The starting design is an antibody Fv set against the strands of the small ribosomal subunit protein bS6, from the Terrabacteria group. All structures and binding effects described here are computed, not measured.

Target: MTKYEILYIIRPNIEEEAKKALVERFDSILTDNGAANLESKDWETRKLAYEIQDFREGIYHIVTLEAATDSEALSEFDRLAKINGDILRHMITKVEA

Starting design: VH: QVQLVQSGAEVKKPGSSVKVSCKASGGAISKLAISWVRQAPGQGLEWMGWIFPDMALLNYAQKFQGRVIITADESSNTAYMELNSLKSEDTAVYYCAKALTEREGGVPFYDLGVLGIWGQGTMVTVSS VL: DIVLTQTPLSLPVSLGDQASISCRSSQSLVNSNGYSFLHWYLQKPGQSPKLLIYKVSNRASGVPDRFSGSGSGTDFTLKISRVEAEDLGVYFCSQGSIFIDITFGAGTKLELK

The predicted pose of the binder on its target:
Amino acid sequence: MTKYEILYIIRPNIEEEAKKALVERFDSILTDNGAANLESKDWETRKLAYEIQDFREGIYHIVTLEAATDSEALSEFDRLAKINGDILRHMITKVEA
Amino acid sequence: QVQLVQSGAEVKKPGSSVKVSCKASGGAISKLAISWVRQAPGQGLEWMGWIFPDMALLNYAQKFQGRVIITADESSNTAYMELNSLKSEDTAVYYCAKALTEREGGVPFYDLGVLGIWGQGTMVTVSS
Amino acid sequence: DIVLTQTPLSLPVSLGDQASISCRSSQSLVNSNGYSFLHWYLQKPGQSPKLLIYKVSNRASGVPDRFSGSGSGTDFTLKISRVEAEDLGVYFCSQGSIFIDITFGAGTKLELK
């Protein structure tokens, strides 16, 4: 099991209930595809260094998880995040080898 | 594979500014997290800040807050570090360095605290 | 801010010796707000630093297996099983992540006796 960290930016004008649903959906995408020990929290709303999709702020959300190196959790997250209109950007970090 | 080539050495007077460039090849600057690190002669390494355009991240070390400006220009594929109000203690070699990036199954993994590829360094001398 | 203390600051060796360099952090690199990791760089005279070991124990590409890293909590070690001439230079430990500003140790100079 390898530990991973995902940072993603949510559009700042999202309605609070829609944001909760988005986070829960993407948490479920991870756990449904083999992630364990998932911890998910907002980091902060912050001013973007560069404008993204006409937004100058964004909600940064952090997820930590454990998954096998051959699990589909990260690839499925990456695929679905790319096409979701409420997620502006995301990045994935390996925490432990 | 990514390479970072920096601008040439500069000699500056106290109170002036310097702008060091870091041109990337083998990858788009927008996909790179670039840190700036300096090393005074005979001294250790000091991190100044980073930029990651794709994630709209820009962060400065507390010591340099207010004096340093880090930017990236996609059209020239170049990152810049500008240091203002120069003092003699700013005499150093200035490096740009790219965070380690690994790919598995088409998915990029970023290790923002790991400086995997370094530029050759730019000597900035501040003297009267 | 996380301070890294390297010991020793100078390490004289003979070629073929085993060498061990210590790095101690002022606080744990793991906390409730995020993670930071211990890395090692080698700077040879007149060159830019080069990544040797990242995230405690992972060797960077092209780094020989005589280099190994270990540690946890606040105490970390870089070992060289058999020192070669090309290993001479200054070793820096470093830590950092997206949430924790990058800092470096003061360096350990590995030099011939």
């Amino acid at each position: 099991m390898t530990k991973y960290e995902i940072l993603y930016i949510i559009r700042p004008n999202i309605e609070e209930e829609a944001k909760k649903a988005l986070v829960e959906r993407f948490d479920s995408i991870l756990t449904d595809n083999g992630a364990a020990n998932l911890e998910s929290k907002d980091w902060e709303t912050r001013k973007l260094a560069y404008e993204i999709q006409d937004f100058r702020e964004g909600i940064y959300h952090i997820v930590t998880l454990e998954a096998a190196t051959d699990s589909e959790a990260l690839s499925e997250f990456d695929r679905l995040a790319k096409i979701n209109g409420d997620i502006l950007r995301h990045m994935i970090t390996k925490v432990e080898a | 594979q990514v390479q970072l080539v920096q601008s040439g050495a500069e000699v500056k007077k106290p109170g002036s500014s310097v702008k060091v460039s870091c041109k990337a090849s083998g990858g788009a600057i927008s996909k790179l997290a670039i840190s700036w690190v300096r090393q005074a002669p005979g001294q250790g390494l000091e991190w100044m800040g980073w930029i990651f355009p794709d994630m709209a991240l820009l962060n400065y070390a507390q010591k340099f807050q207010g004096r340093v400006i880090i930017t990236a220009d996609e059209s020239s594929n170049t990152a810049y570090m500008e240091l203002n109000s120069l003092k003699s203690e700013d005499t150093a070699v200035y490096y740009c360095a790219k965070a380690l990036t690994e790919r598995e199954g088409g998915v990029p993994f970023y290790d923002l605290g790991v400086l995997g590829i370094w530029g050759q360094g730019t000597m900035v001398t501040v003297s009267s | 801010d996380i301070v890294l203390t390297q010991t020793p600051l100078s390490l004289p060796v003979s070629l073929g010796d085993q060498a061990s360099i210590s790095c101690r952090s002022s606080q744990s690199l793991v906390n409730s707000n995020g993670y930071s990791f211990l890395h090692w760089y080698l700077q040879k005279p007149g060159q830019s630093p080069k990544l040797l070991i990242y995230k405690v124990s992972n060797r960077a590409s092209g780094v020989p297996d005589r280099f190994s890293g270990s540690g946890s909590g606040t105490d970390f070690t870089l070992k060289i099983s058999r020192v070669e001439a090309e290993d001479l230079g200054v070793y820096f430990c470093s830590q950092g992540s997206i949430f924790i500003d990058i800092t470096f140790g003061a360096g350990t100079k590995l030099e011939l006796k």

Numbering is sequential along each chain. H: and L: mark the binder's heavy and light chains, and unprefixed residues belong to the target. CDR-H2 lays H:M55 against L7, I9, R89, H90 and M91. CDR-H3 pairs its backbone with I92 and reaches the helix bearing L74, S75 and D78. The light chain meets W43, I62, M91 and the stretch around V95.

The first candidate combines M to D at position H:55 with V to H at position H:107, and the calculation strongly disfavors it. No reliable pose emerges. The methionine had filled a largely nonpolar patch and the valine had rested against S75 and D78. Burying a carboxylate in that patch is probably costly, though the two effects cannot be separated. The start remains the working design.

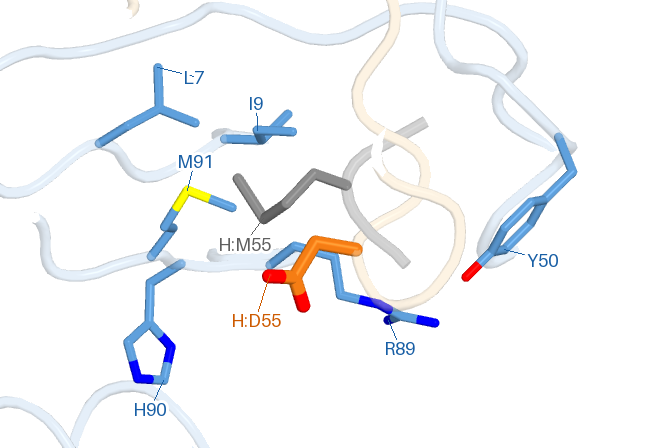
M to D at position H:55 near L7, I9, R89, H90 and M91, with the old side chain gray, the new one orange and target residues blue. These views use one predicted model apiece and draw its polar contacts as dashes; the text counts only contacts that most of the models share.

With L to I at position H:57, the model finds binding less likely. Both isomers touch Y60, but the backbone hydrogen bond from H:A72 to Y50 disappears, as does the packing of L:Y35 against K3. Branching nearer the backbone may shift how the loop sits.

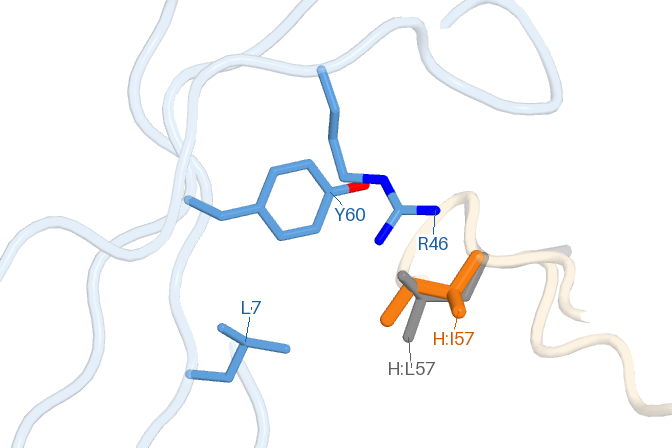
L to I at position H:57, with L7, R46 and Y60.

The mutation I to G at position L:98 is disfavored. Glycine gives up the contact with M91, and L:Y35 loses its hydrogen bond to K3, although L:F99 gains L7. Removing the side chain plausibly leaves a gap or loosens CDR-L3.

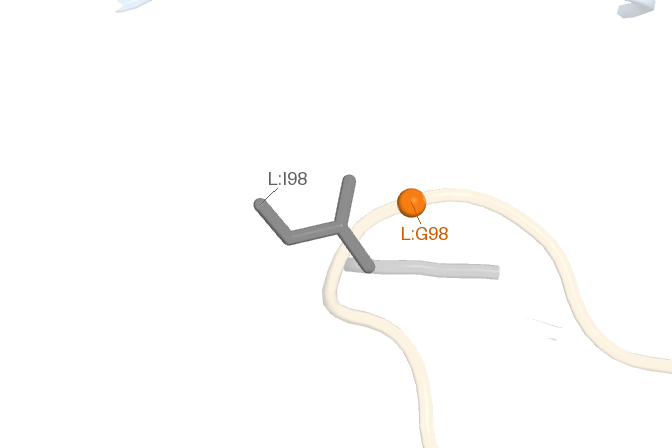
I to G at position L:98, with the old binder laid onto the new pose.

The calculation favors F to V at position L:37, which enters the working design. The ring had rested on V95, whereas valine only grazes it, and the hydrogen bond from L:Y35 to K3 goes. These losses do not explain the gain; perhaps a large ring crowds this edge.

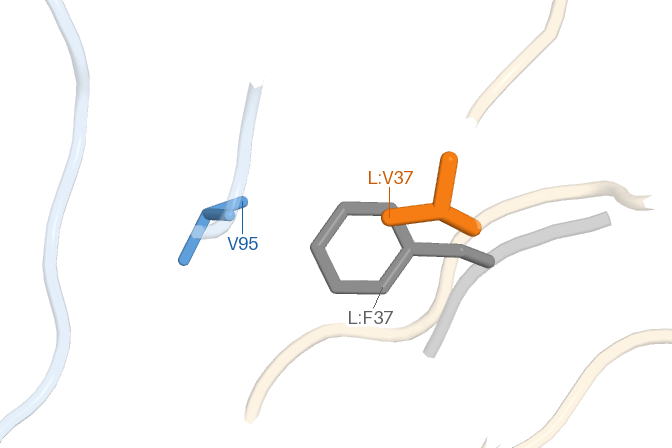
F to V at position L:37, with V95.

Changing F to Y at position H:109 makes binding more likely, by the model, and is also carried forward. Either ring lies against Y4, L74, I92 and K94, while L:I98 now touches L7. Tyrosine preserves the aromatic fit, but its hydroxyl has no evident partner to account for the improvement.

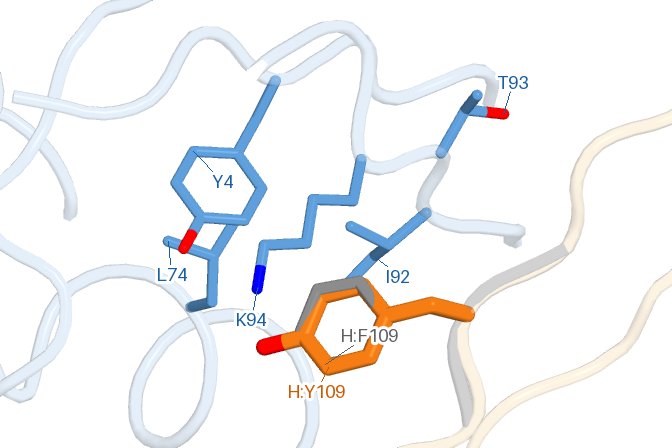
F to Y at position H:109, with Y4, L74, I92, T93 and K94.

Together, G to R at position L:34 and V to Y at position L:37 are disfavored. Glycine had brushed E5, and arginine finds no lasting partner. Tyrosine lies against V95 and E96 and hydrogen-bonds to their backbone, far more than valine did, while L:I98 leaves L7. The result fits the idea of crowding at L:37, but the arginine could equally be responsible.

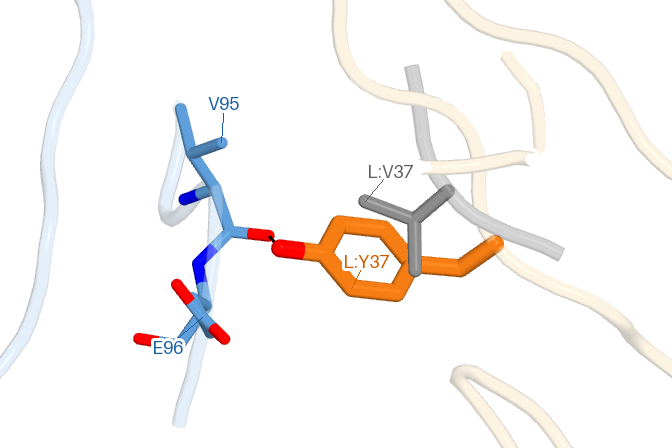
V to Y at position L:37, with V95 and E96.

P to Q at position H:53 leaves the predicted binding essentially unchanged and is not kept. Glutamine leans on Y50 as proline did, and L:F99 picks up E5. The contact with Y50 apparently does not require proline's ring.

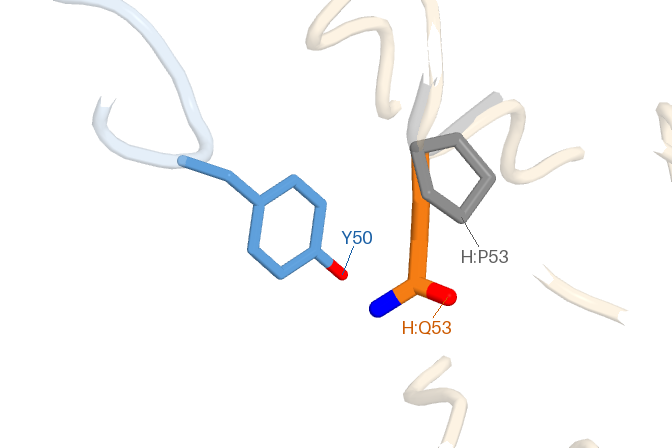
P to Q at position H:53, with Y50.

The next candidate, D to Y at position H:54 with F to H at position L:99, is favored and becomes the working design. H:Y54 trades a salt bridge with R89 for packing against it, keeps the backbone hydrogen bond to that residue and adds a bond to the backbone of H90. L:H99 retains W43, releases I62, and both touches and hydrogen-bonds to E5. H:A56 loses its backbone pairing with A49. An aromatic ring suits arginine's flat face and histidine can donate to a carboxylate, so either mutation may contribute.

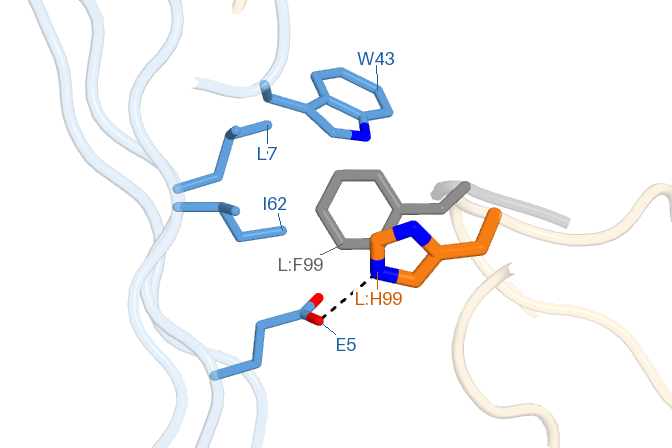
F to H at position L:99, with E5, L7, W43 and I62.

The model is indifferent to Y to W at position H:110, so tyrosine stays. Tryptophan likewise covers M91 and keeps the backbone hydrogen bonds to I92 and T93. Because those bonds come from the main chain, another large aromatic residue can presumably support them.

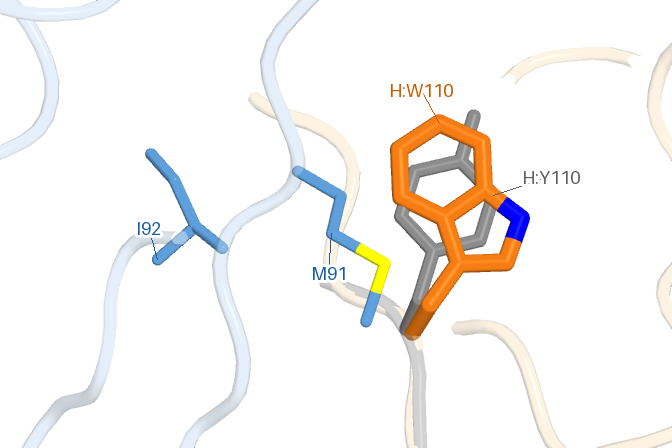
Y to W at position H:110, with M91 and I92.

Pairing P to Q at position H:53 with D to P at position L:101 is neither favored nor disfavored, and neither is retained. Position H:53 still meets Y50, although H:A72 loses its bond there. Neither residue at L:101 steadily engages the target.

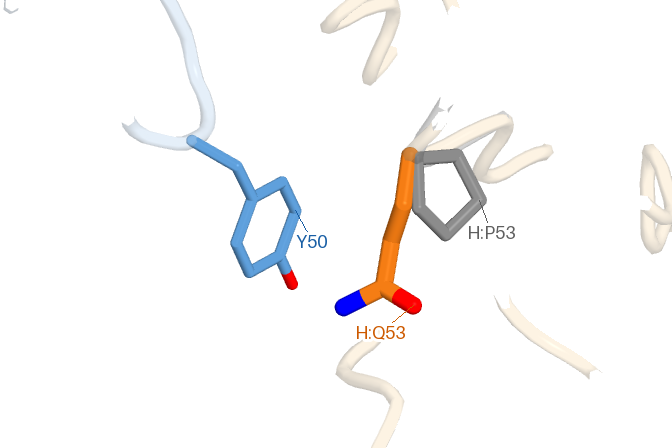
P to Q at position H:53, with Y50.

After A to T at position H:56, binding is about as likely, by the model, and alanine stays. Alanine touched L48 and bonded to Y60 through its backbone; threonine touches F55 and hydrogen-bonds to Y60. H:L57 gains W43, but H:I51, H:P53 and H:A72 all leave Y50. Gains and losses seem to cancel.

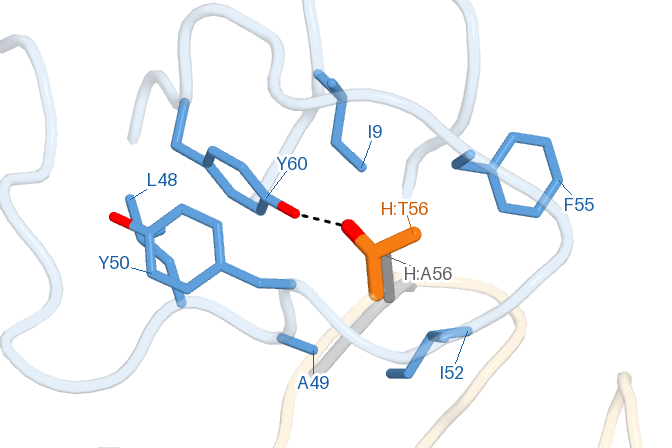
A to T at position H:56, with L48, A49, Y50, F55 and Y60.

The calculation disfavors I to M at position H:51 combined with V to D at position H:107. Methionine only skims Y50, where isoleucine sat firmly. Aspartate replaces valine's contacts with S75 and D78 with a negative charge beside D78, a likely source of repulsion. H:Y54 also loses its bond to H90, while H:A56 regains A49.

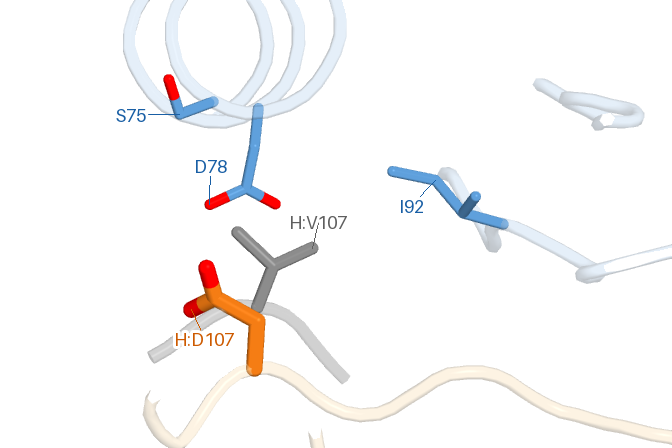
V to D at position H:107, with S75, D78 and I92.

I to K at position L:98 makes no appreciable difference to the prediction and is set aside. Isoleucine by now only brushes its neighbors, whereas lysine forms a salt bridge with E5, lies along L7 and M91 and hydrogen-bonds to T93. The cost of taking its charge out of water may offset these additions.

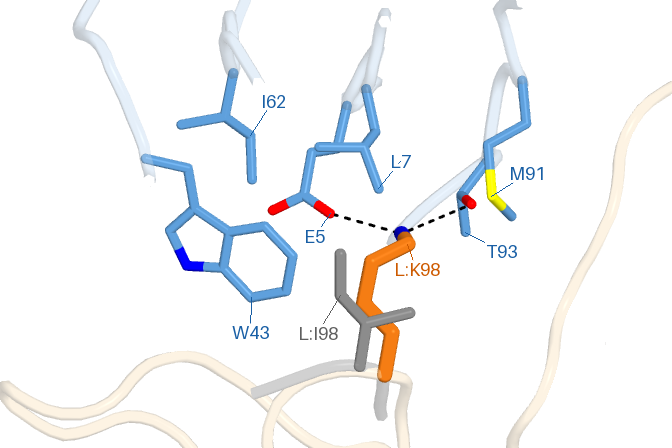
I to K at position L:98, with E5, L7, M91 and T93.

With Y to H at position H:110 and Y to E at position L:35, the design is far less likely to bind, by the model. Histidine scarcely reaches M91, and the backbone bonds to I92 and T93 vanish. Glutamate abandons V95. The bonds from L:K55 to K94 and from H:Y54 to H90 go too, and H:D111 approaches the like-charged E96. New contacts with A49 and T93 do not compensate, suggesting that at least one tyrosine helps seat the binder along this strand.

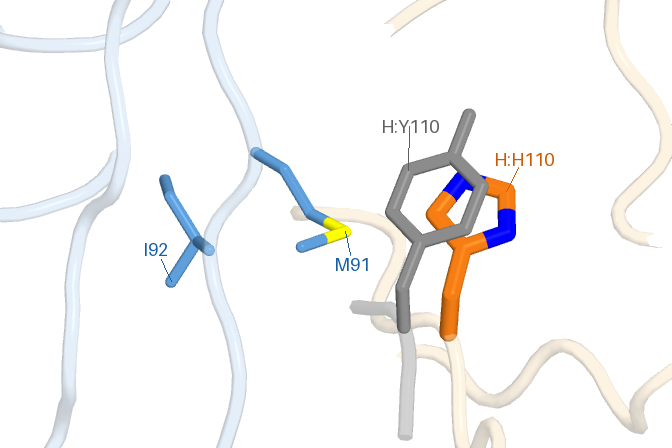
Y to H at position H:110, with M91 and I92.

Y to R at position H:54 with I to V at position L:98 comes out about level and is not adopted. Arginine keeps the packing against R89 and the bond to H90, but loses the backbone bond to R89 and brings like charges together. Valine settles against M91, which isoleucine only brushed, possibly masking a penalty.

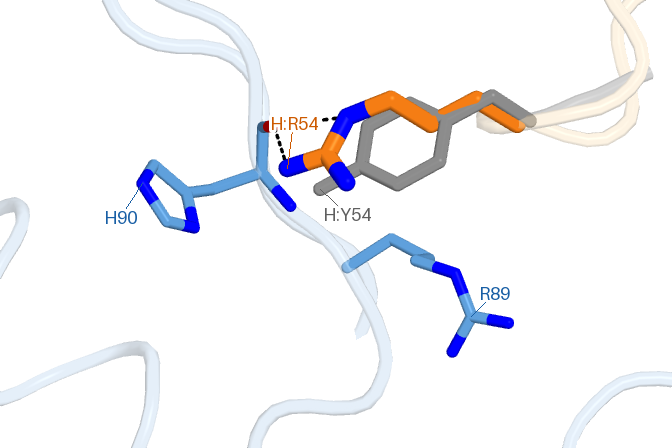
Y to R at position H:54, with R89 and H90.

Nor does the calculation distinguish P to Y at position H:53, with I to V at position L:98, from the working design, which stands. Tyrosine takes over proline's contact with Y50, and valine again meets M91. Both sites seem to accept different shapes.

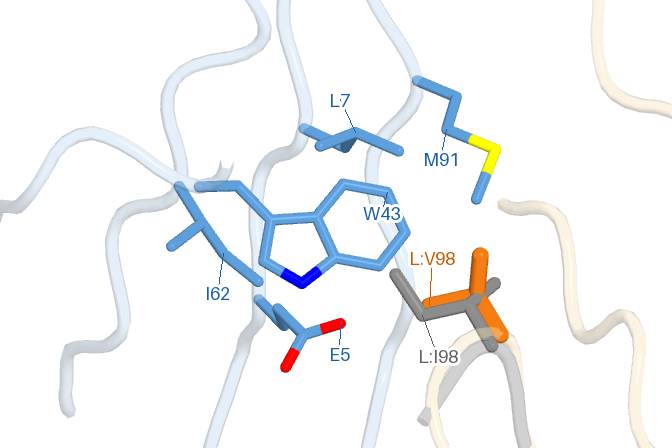
I to V at position L:98, with E5, L7, W43, I62 and M91.

For Y to H at position H:54, predicted binding holds steady, and tyrosine remains. Histidine reproduces the packing against R89 and the hydrogen bonds to R89 and H90, so the smaller ring appears sufficient.

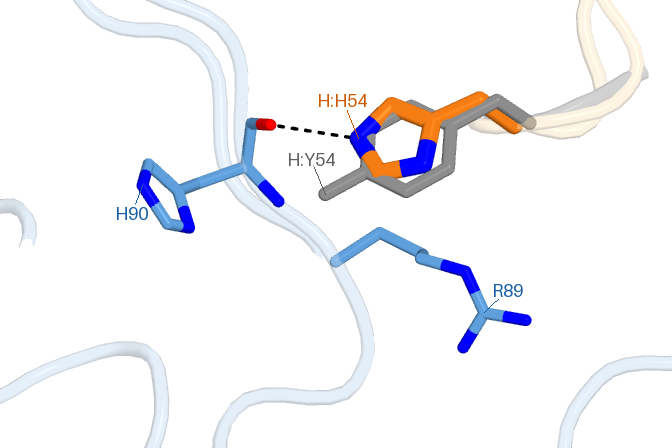
Y to H at position H:54, with R89 and H90.

The best design overall carries H:Y54, H:Y109, L:V37 and L:H99. The calculation favors it strongly over the start and models its interface with confidence.

Final design: VH: QVQLVQSGAEVKKPGSSVKVSCKASGGAISKLAISWVRQAPGQGLEWMGWIFPYMALLNYAQKFQGRVIITADESSNTAYMELNSLKSEDTAVYYCAKALTEREGGVPYYDLGVLGIWGQGTMVTVSS VL: DIVLTQTPLSLPVSLGDQASISCRSSQSLVNSNGYSVLHWYLQKPGQSPKLLIYKVSNRASGVPDRFSGSGSGTDFTLKISRVEAEDLGVYFCSQGSIHIDITFGAGTKLELK

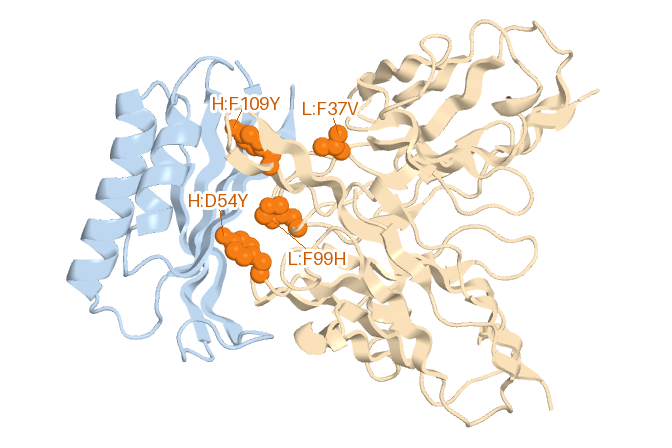
The final complex, with the target pale blue, the binder pale orange and side chains that differ from the start as orange spheres.

The predictions favor a binder that covers the nonpolar surface around M91 and pairs its backbone with I92. H:M55 supplies a long hydrophobic side chain, H:110 takes tyrosine or tryptophan, and H:109 prefers tyrosine to phenylalanine beside Y4 and I92. Leucine suits H:57 better than isoleucine, and valine suits L:37 better than phenylalanine. Tyrosine or histidine at H:54 against R89 is favored in company with L:H99 at E5, while H:E104 and L:K55 hold K94. H:53 and L:98 tolerate variety, though not glycine at L:98. On the evidence of paired mutations, the predictions also argue against acids at H:55, H:107 and L:35, and against histidine at H:110.